Mutating a minibinder against a RelE/ParE family toxin

The starting design was an 85-residue minibinder that lay against both the strands and the helices of its target, a type II toxin-antitoxin system RelE/ParE family toxin from Flavobacteriaceae.

Target sequence: MIVFQRNVIEEFDDLVFSLYTQDYFYSLMAAEVYVDKIIDFIKTKIVTFPSKKSPKMLQTYGSRYIFYKANKRTTWFIFFENYNQNYLITKIINNHIGDSKYLNEDI

Starting binder sequence: DRALRERYRRRRARERYISADGLRITVTESSRYIRVRIDLGDGRSVDVAVDSEEQLREIIRDPRAFVDWLLRIARRRGDDDPLLQ

Predicted structure:
């Protein structure tokens, strides 16, 4: 089961709104499609994609992370907790914020 | 701007109330997510989302096991975790 922590849902909604209001997309629907691709990556890949241990300074984001290369400029880092077949998604950030300097985009 | 953001978040939301295993469960459906709040009976609640009706049914089938998993995560993190309200 893949479960989203409330703050992650709020961050996705804020991302859709920000992408539209900052003119990255001409419509809310286009911004929603962009965010839906991130969610689809989580749903289809989190079980099998090689995850990495979160660095000590970012353990509060989640104990492990995966990455999604949305395009040549933007990579999303998706933090989570895993127990057996259960995944709790706890945080999402991209490579344009400072905390990403501690993260790895290599498999 | 803030009012517009809040209208965007709440658009197309529908609430349902479910009683299972003596727990009160509030389900809020939106266009993208199914939000699930489970009242623990002691004034605390867990608040999460899933993206399918199938995952909601799995939670409702054994909501105490679901809560126990989230409480284990919250205890491990050792602070006032946002999973618990």
């Amino acid at each position: 089961m893949i479960v989203f922590q409330r703050n992650v849902i709020e961050e996705f909604d804020d991302l859709v709104f920000s992408l539209y209001t900052q003119d990255y997309f001409y419509s809310l629907m286009a911004a929603e499609v962009y965010v839906d691709k991130i969610i689809d990556f989580i749903k289809t890949k989190i079980v099998t994609f090689p995850s990495k241990k979160s660095p000590k300074m970012l353990q509060t984001y989640g104990s492990r992370y995966i990455f999604y290369k949305a395009n040549k400029r933007t990579t999303w880092f998706i933090f989570f907790e895993n127990y057996n077949q259960n995944y709790l998604i706890t945080k999402i950030i991209n490579n344009h914020i400072g905390d990403s300097k501690y993260l790895n985009e290599d498999i | 701007d803030r009012a517009l953001r809040e209208r965007y978040r709440r658009r197309r939301a529908r609430e349902r109330y479910i009683s299972a295993d003596g727990l009160r469960i509030t389900v809020t459906e939106s266009s993208r997510y199914i939000r699930v709040r489970i009242d623990l009976g002691d004034g605390r609640s867990v608040d999460v989302a899933v993206d399918s009706e199938e995952q909601l049914r799995e939670i409702i089938r054994d909501p105490r096991a679901f809560v126990d998993w989230l409480l284990r995560i919250a205890r491990r993190r050792g602070d006032d975790d946002p999973l618990l309200q």

The binder's fourth strand ran along the target's first, with a backbone hydrogen bond from binder A49 to target F4. Its second and third helices covered target M1, V3, Y83 and L88, while its first helix and a loop reached the target's helices. All structures and effects described here were predicted by computer and judged at the interface, not measured. Each design was made by mutating the template, the best binder so far, and was compared with it.

The first design combined R5A and R32K, and the predicted effect was neutral. Binder residue 5 lost its salt bridge to target D14 and its packing on F17. K32 still paired with target D36 but let go of E32 and I39. These charge pairs may have been worth little, as is common where water competes for them.

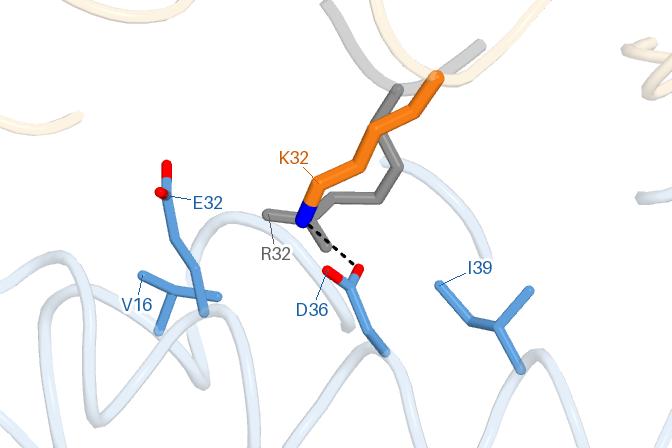
R32K near target V16, E32, D36 and I39, with the old side chain gray, the new one orange and target residues blue. The close-ups each come from a single predicted structure, whose polar contacts are dashed; only those that persist from model to model count as bonds in the text.

R35E left predicted binding about the same. It replaced a close approach of like charges with a salt bridge to target R6, but better charge matching here was not enough to change the template.

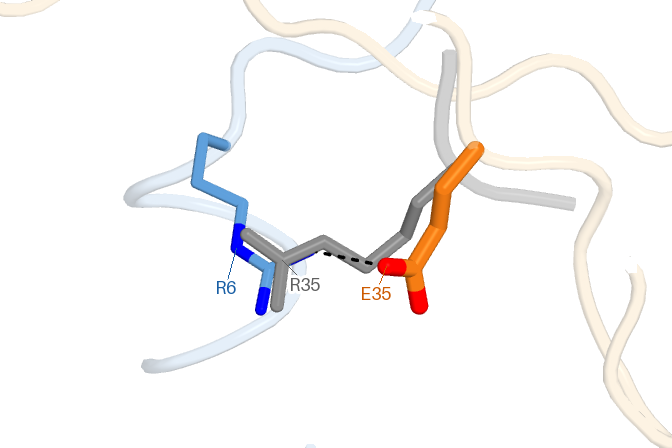
R35E beside target R6.

I73V, in the binder's third helix, also had a neutral predicted effect. Valine, one carbon smaller, still touched target E81 but no longer reached L88, which binder W69 and L70 continued to cover.

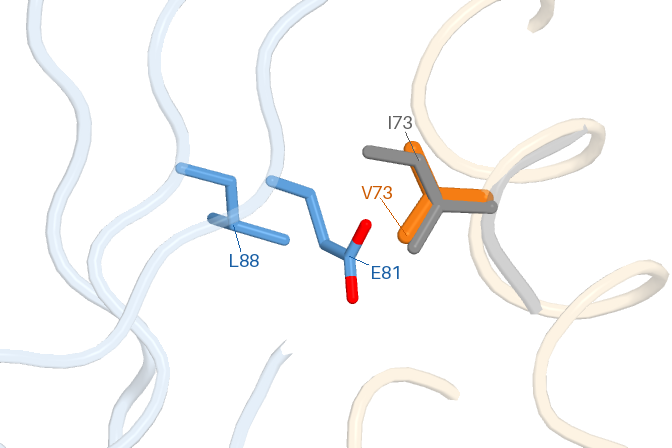
I73V with target E81 and L88.

For V48R, in the fourth strand, the prediction was essentially unchanged. Arginine kept the packing on target V3 and extended to Q5, its hydrocarbon stem perhaps standing in for valine.

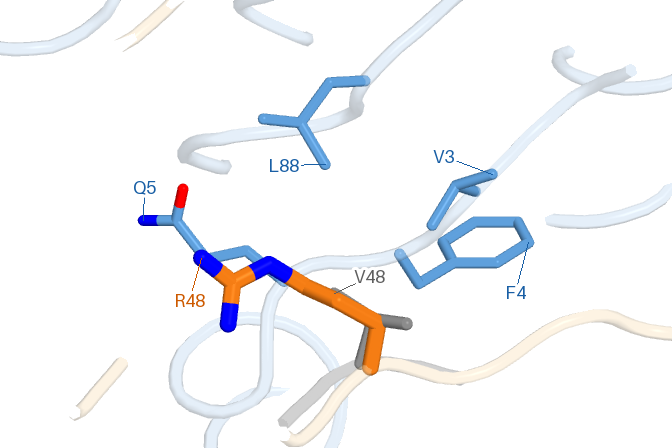
V48R with target V3, F4, Q5 and L88.

Q55D, in the second helix, was predicted to strengthen binding. Aspartate still lay against target M1, although glutamine's hydrogen bond to the I2 backbone disappeared. A negative charge may suit the nearby amino terminus of the target, but no salt bridge was seen. Binder V50 also came to pack on target V3, yet it had done so in neutral designs too, so the contacts did not explain the gain. This design became the template.

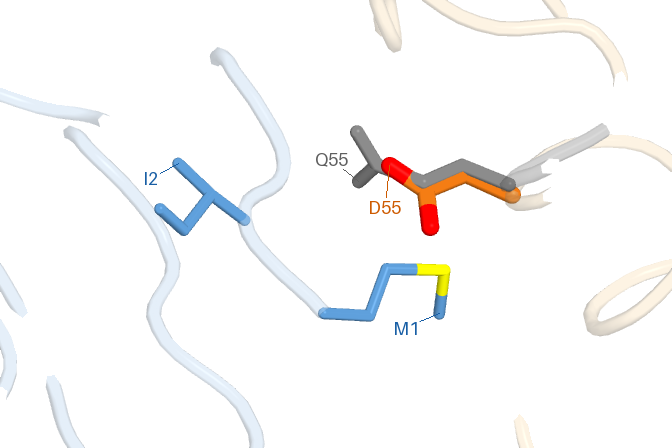
Q55D beside target M1 and I2.

E58R, a turn further along that helix, made no real difference to the prediction. Glutamate had packed on target M1, whereas arginine only grazed it, suggesting that this contact mattered little.

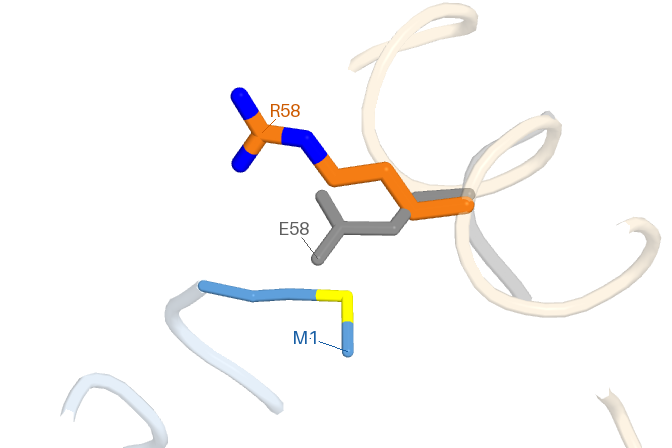
E58R beside target M1.

The predicted effect of L4P was negligible. Proline packed on target F17 as leucine had. It often disrupts helices, but is more easily accommodated near their start, as here in the binder's first helix.

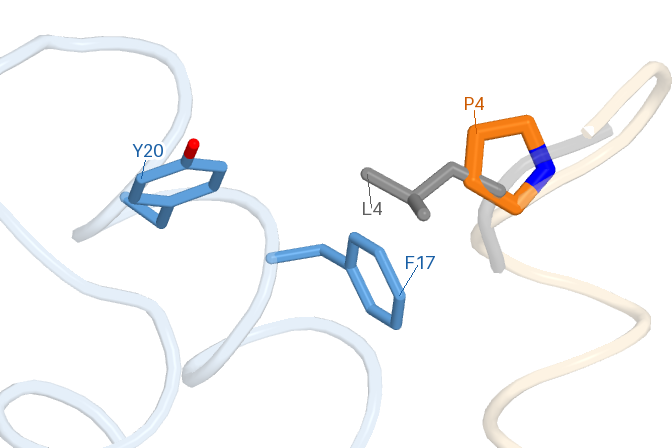
L4P with target F17 and Y20.

L4V was predicted neither to strengthen nor to weaken binding. Valine also reached target F17, so a smaller nonpolar side chain seemed sufficient.

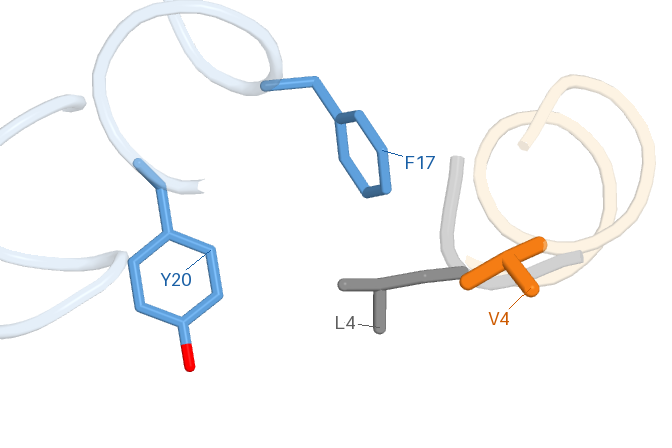
L4V with target F17 and Y20.

Pairing L4P with R24D gave another neutral prediction. Binder residue 24, in the second strand, had no lasting target contact with either charge. This time P4 slipped off target F17 and binder Y8 lost its hydrogen bond to target E32, hinting that this edge of the interface contributed little.

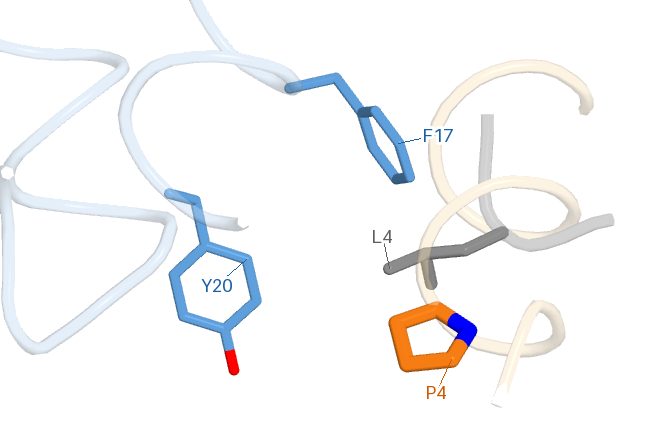
L4P, from the design with R24D, near target F17 and Y20.

A49E had a negative predicted effect. Glutamate kept the backbone bond to target F4 and the packing on I9, and added packing and a salt bridge with R6. Meanwhile, binder R32 lost its salt bridge to target E32, and binder D47 lost a backbone bond that the template made to target R6. One possible reading is that stripping water from a carboxylate beside nonpolar I9 cost more than the new charge pair returned. The mutation was dropped.

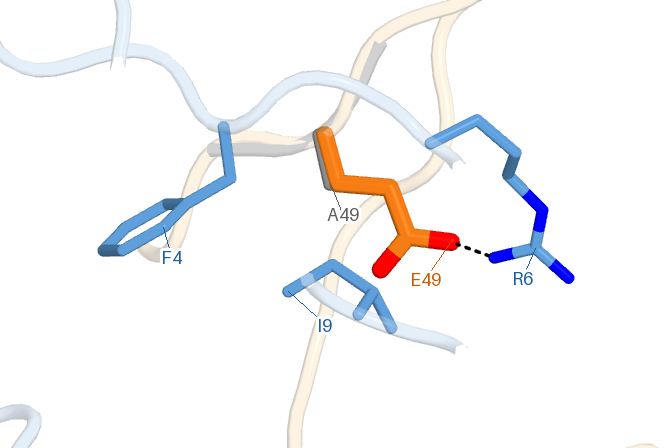
A49E with target F4, R6 and I9.

With L83V, in the binder's tail, predicted binding held steady. Leucine had packed on target Q5 and L88, while valine only brushed Q5. New contacts from the third helix to target Y83 and E81 may have compensated.

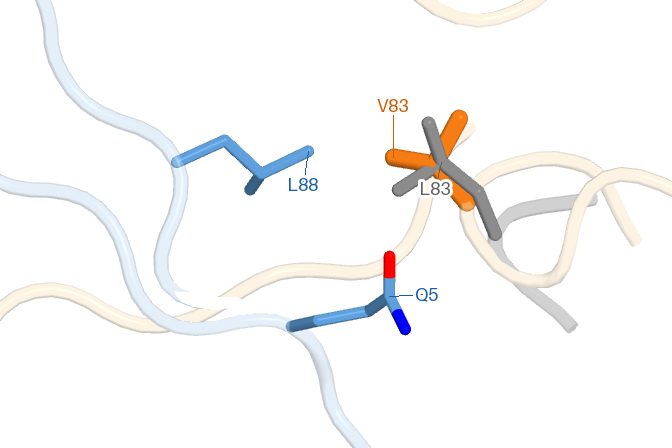
L83V with target Q5 and L88.

R35E and E58R together were neutral in the prediction, as each had been alone. E35 again paired with target R6, and R58 rested on M1. Binder R9, however, lost its salt bridge to target D14 and came near the like charge of R6.

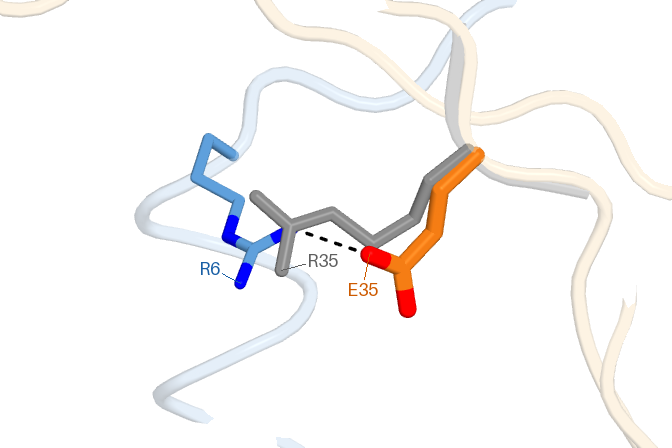
R35E, from the design with E58R, beside target R6.

R77Q, in the third helix, was predicted to weaken binding. Arginine had hydrogen bonded to target Q5; glutamine bonded to E81 instead, and binder V50 came away from target V3. Arginine's reach, and its positive charge near acidic E81, probably suited this spot better. The template kept R77.

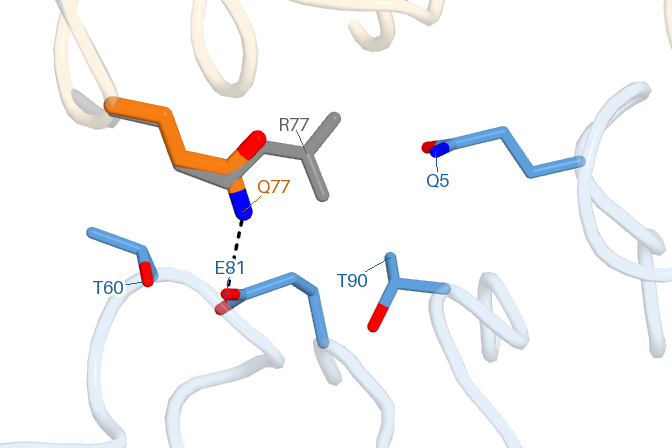
R77Q with target Q5, T60, E81 and T90.

For D47R combined with I73Y, the predicted effect was negative. R47 kept the backbone bond to target R6 but placed a positive charge beside it, while binder R35 traded its proximity to R6 for a salt bridge with target D13. Y73 packed on target E81 and L88, like isoleucine. Repulsion at 47 or extra bulk at 73 could have been responsible; neither mutation was tested alone, and both were discarded.

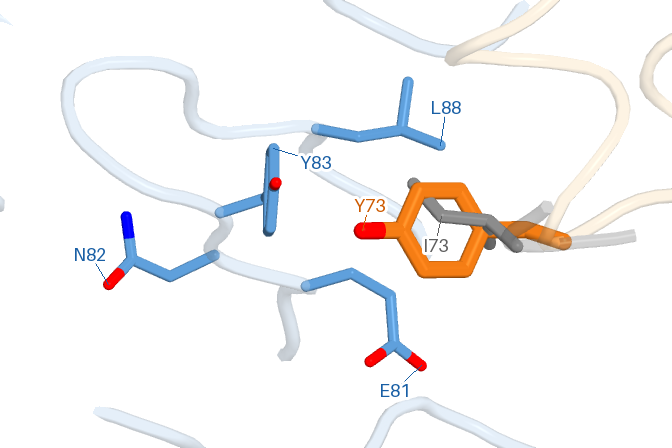
I73Y, from the design with D47R, near target E81, N82, Y83 and L88.

E58D did not appreciably shift predicted binding. The shorter acid lost steady contact with target M1, again suggesting that this packing was dispensable.

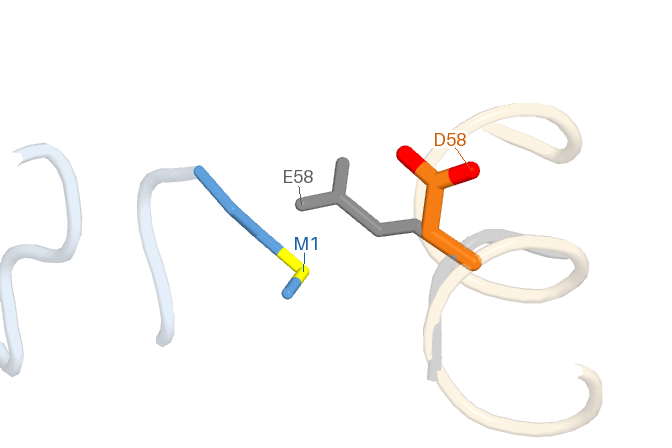
E58D near target M1.

Combining E58R with D68A produced a neutral prediction as well. R58 only skimmed target M1, and binder residue 68, in the third helix, had no persistent target contact before or after.

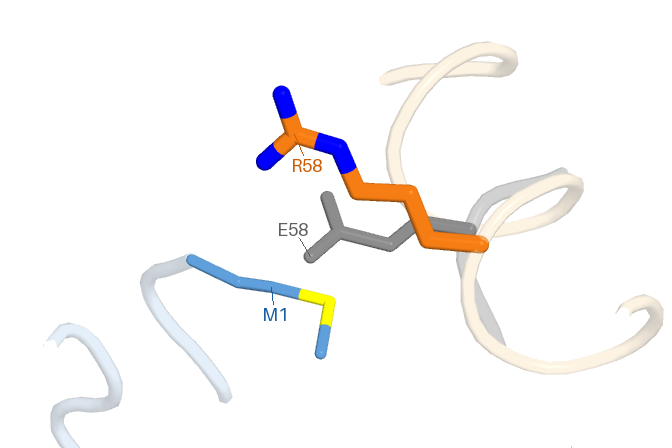
E58R, from the design with D68A, near target M1.

Y33A with L83I came out about level with the template in predicted binding. In the binder's loop, A33 kept tyrosine's contact with target I9 but lost I39. In the tail, I83 kept target L88 but lost Q5. The third helix again gained contacts with target Y83 and E81, possibly offsetting the losses.

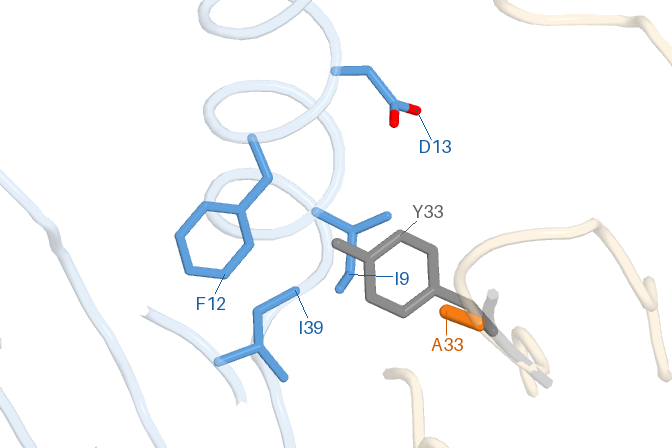
Y33A, from the design with L83I, near target I9, F12, D13 and I39.

The predicted effect of Y33F was neutral too. Without the hydroxyl, the ring packed on target F4 and F12 in addition to I9 and I39. Broader nonpolar contact at this position brought no evident benefit.

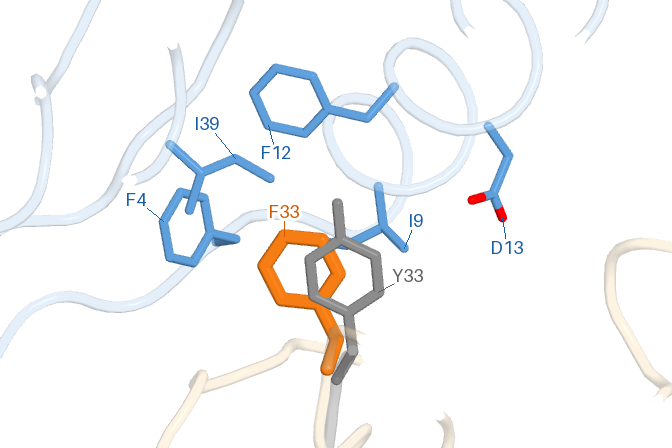
Y33F with target F4, I9, F12, D13 and I39.

A49F together with D81R had a positive predicted effect, and the design became the template. F49 kept the backbone bond to target F4 and packed on R6 as well as I9. Binder residue 81, in the tail, made no stable target contact in either form. A ring can cover I9 and lie along an arginine without burying a charge of its own, making F49 the likelier contributor, though it was not tested alone and D81R also changed the binder's net charge. The R32 and D47 contacts lost with A49E were lost here too, so those losses alone were unlikely to explain the earlier setback.

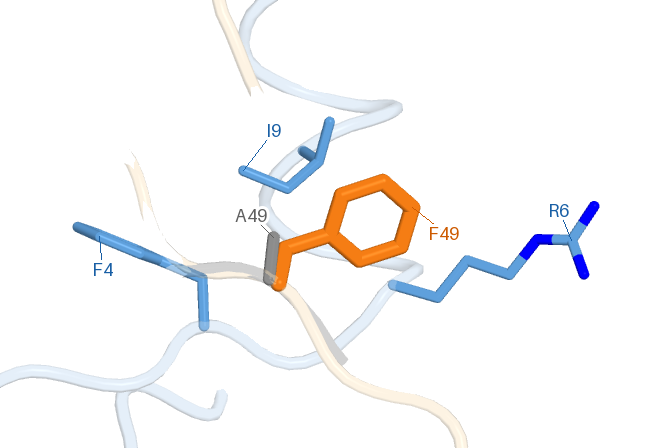
A49F, from the design with D81R, with target F4, R6 and I9.

That design, carrying A49F, Q55D and D81R, was the best overall. It was predicted to bind more strongly than the start, with a confidently modelled interface.

Final binder sequence: DRALRERYRRRRARERYISADGLRITVTESSRYIRVRIDLGDGRSVDVFVDSEEDLREIIRDPRAFVDWLLRIARRRGDDRPLLQ

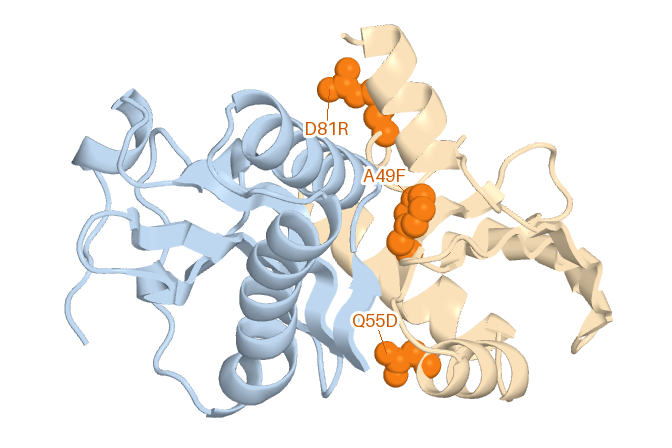
The final complex, with the target pale blue, the binder pale orange and side chains that differ from the start shown as orange spheres.

For this target, the predictions favored a binder that paired its backbone with target F4 and covered the nonpolar surface at M1, V3 and L88. Binder V50, I59, F66, W69 and L70 supplied much of that cover, although they were never mutated and their importance was inferred from contacts. The preferred side chains were aspartate at binder 55, beside target M1; arginine at 77, within reach of target Q5 and E81; and probably phenylalanine at 49, against target R6 and I9. Binder positions 4, 33, 35, 48, 58 and 83 tolerated the replacements tried, and adding a salt bridge was no guarantee of improvement. The predictions argued against glutamate at 49, glutamine at 77, and the combination of arginine at 47 with tyrosine at 73.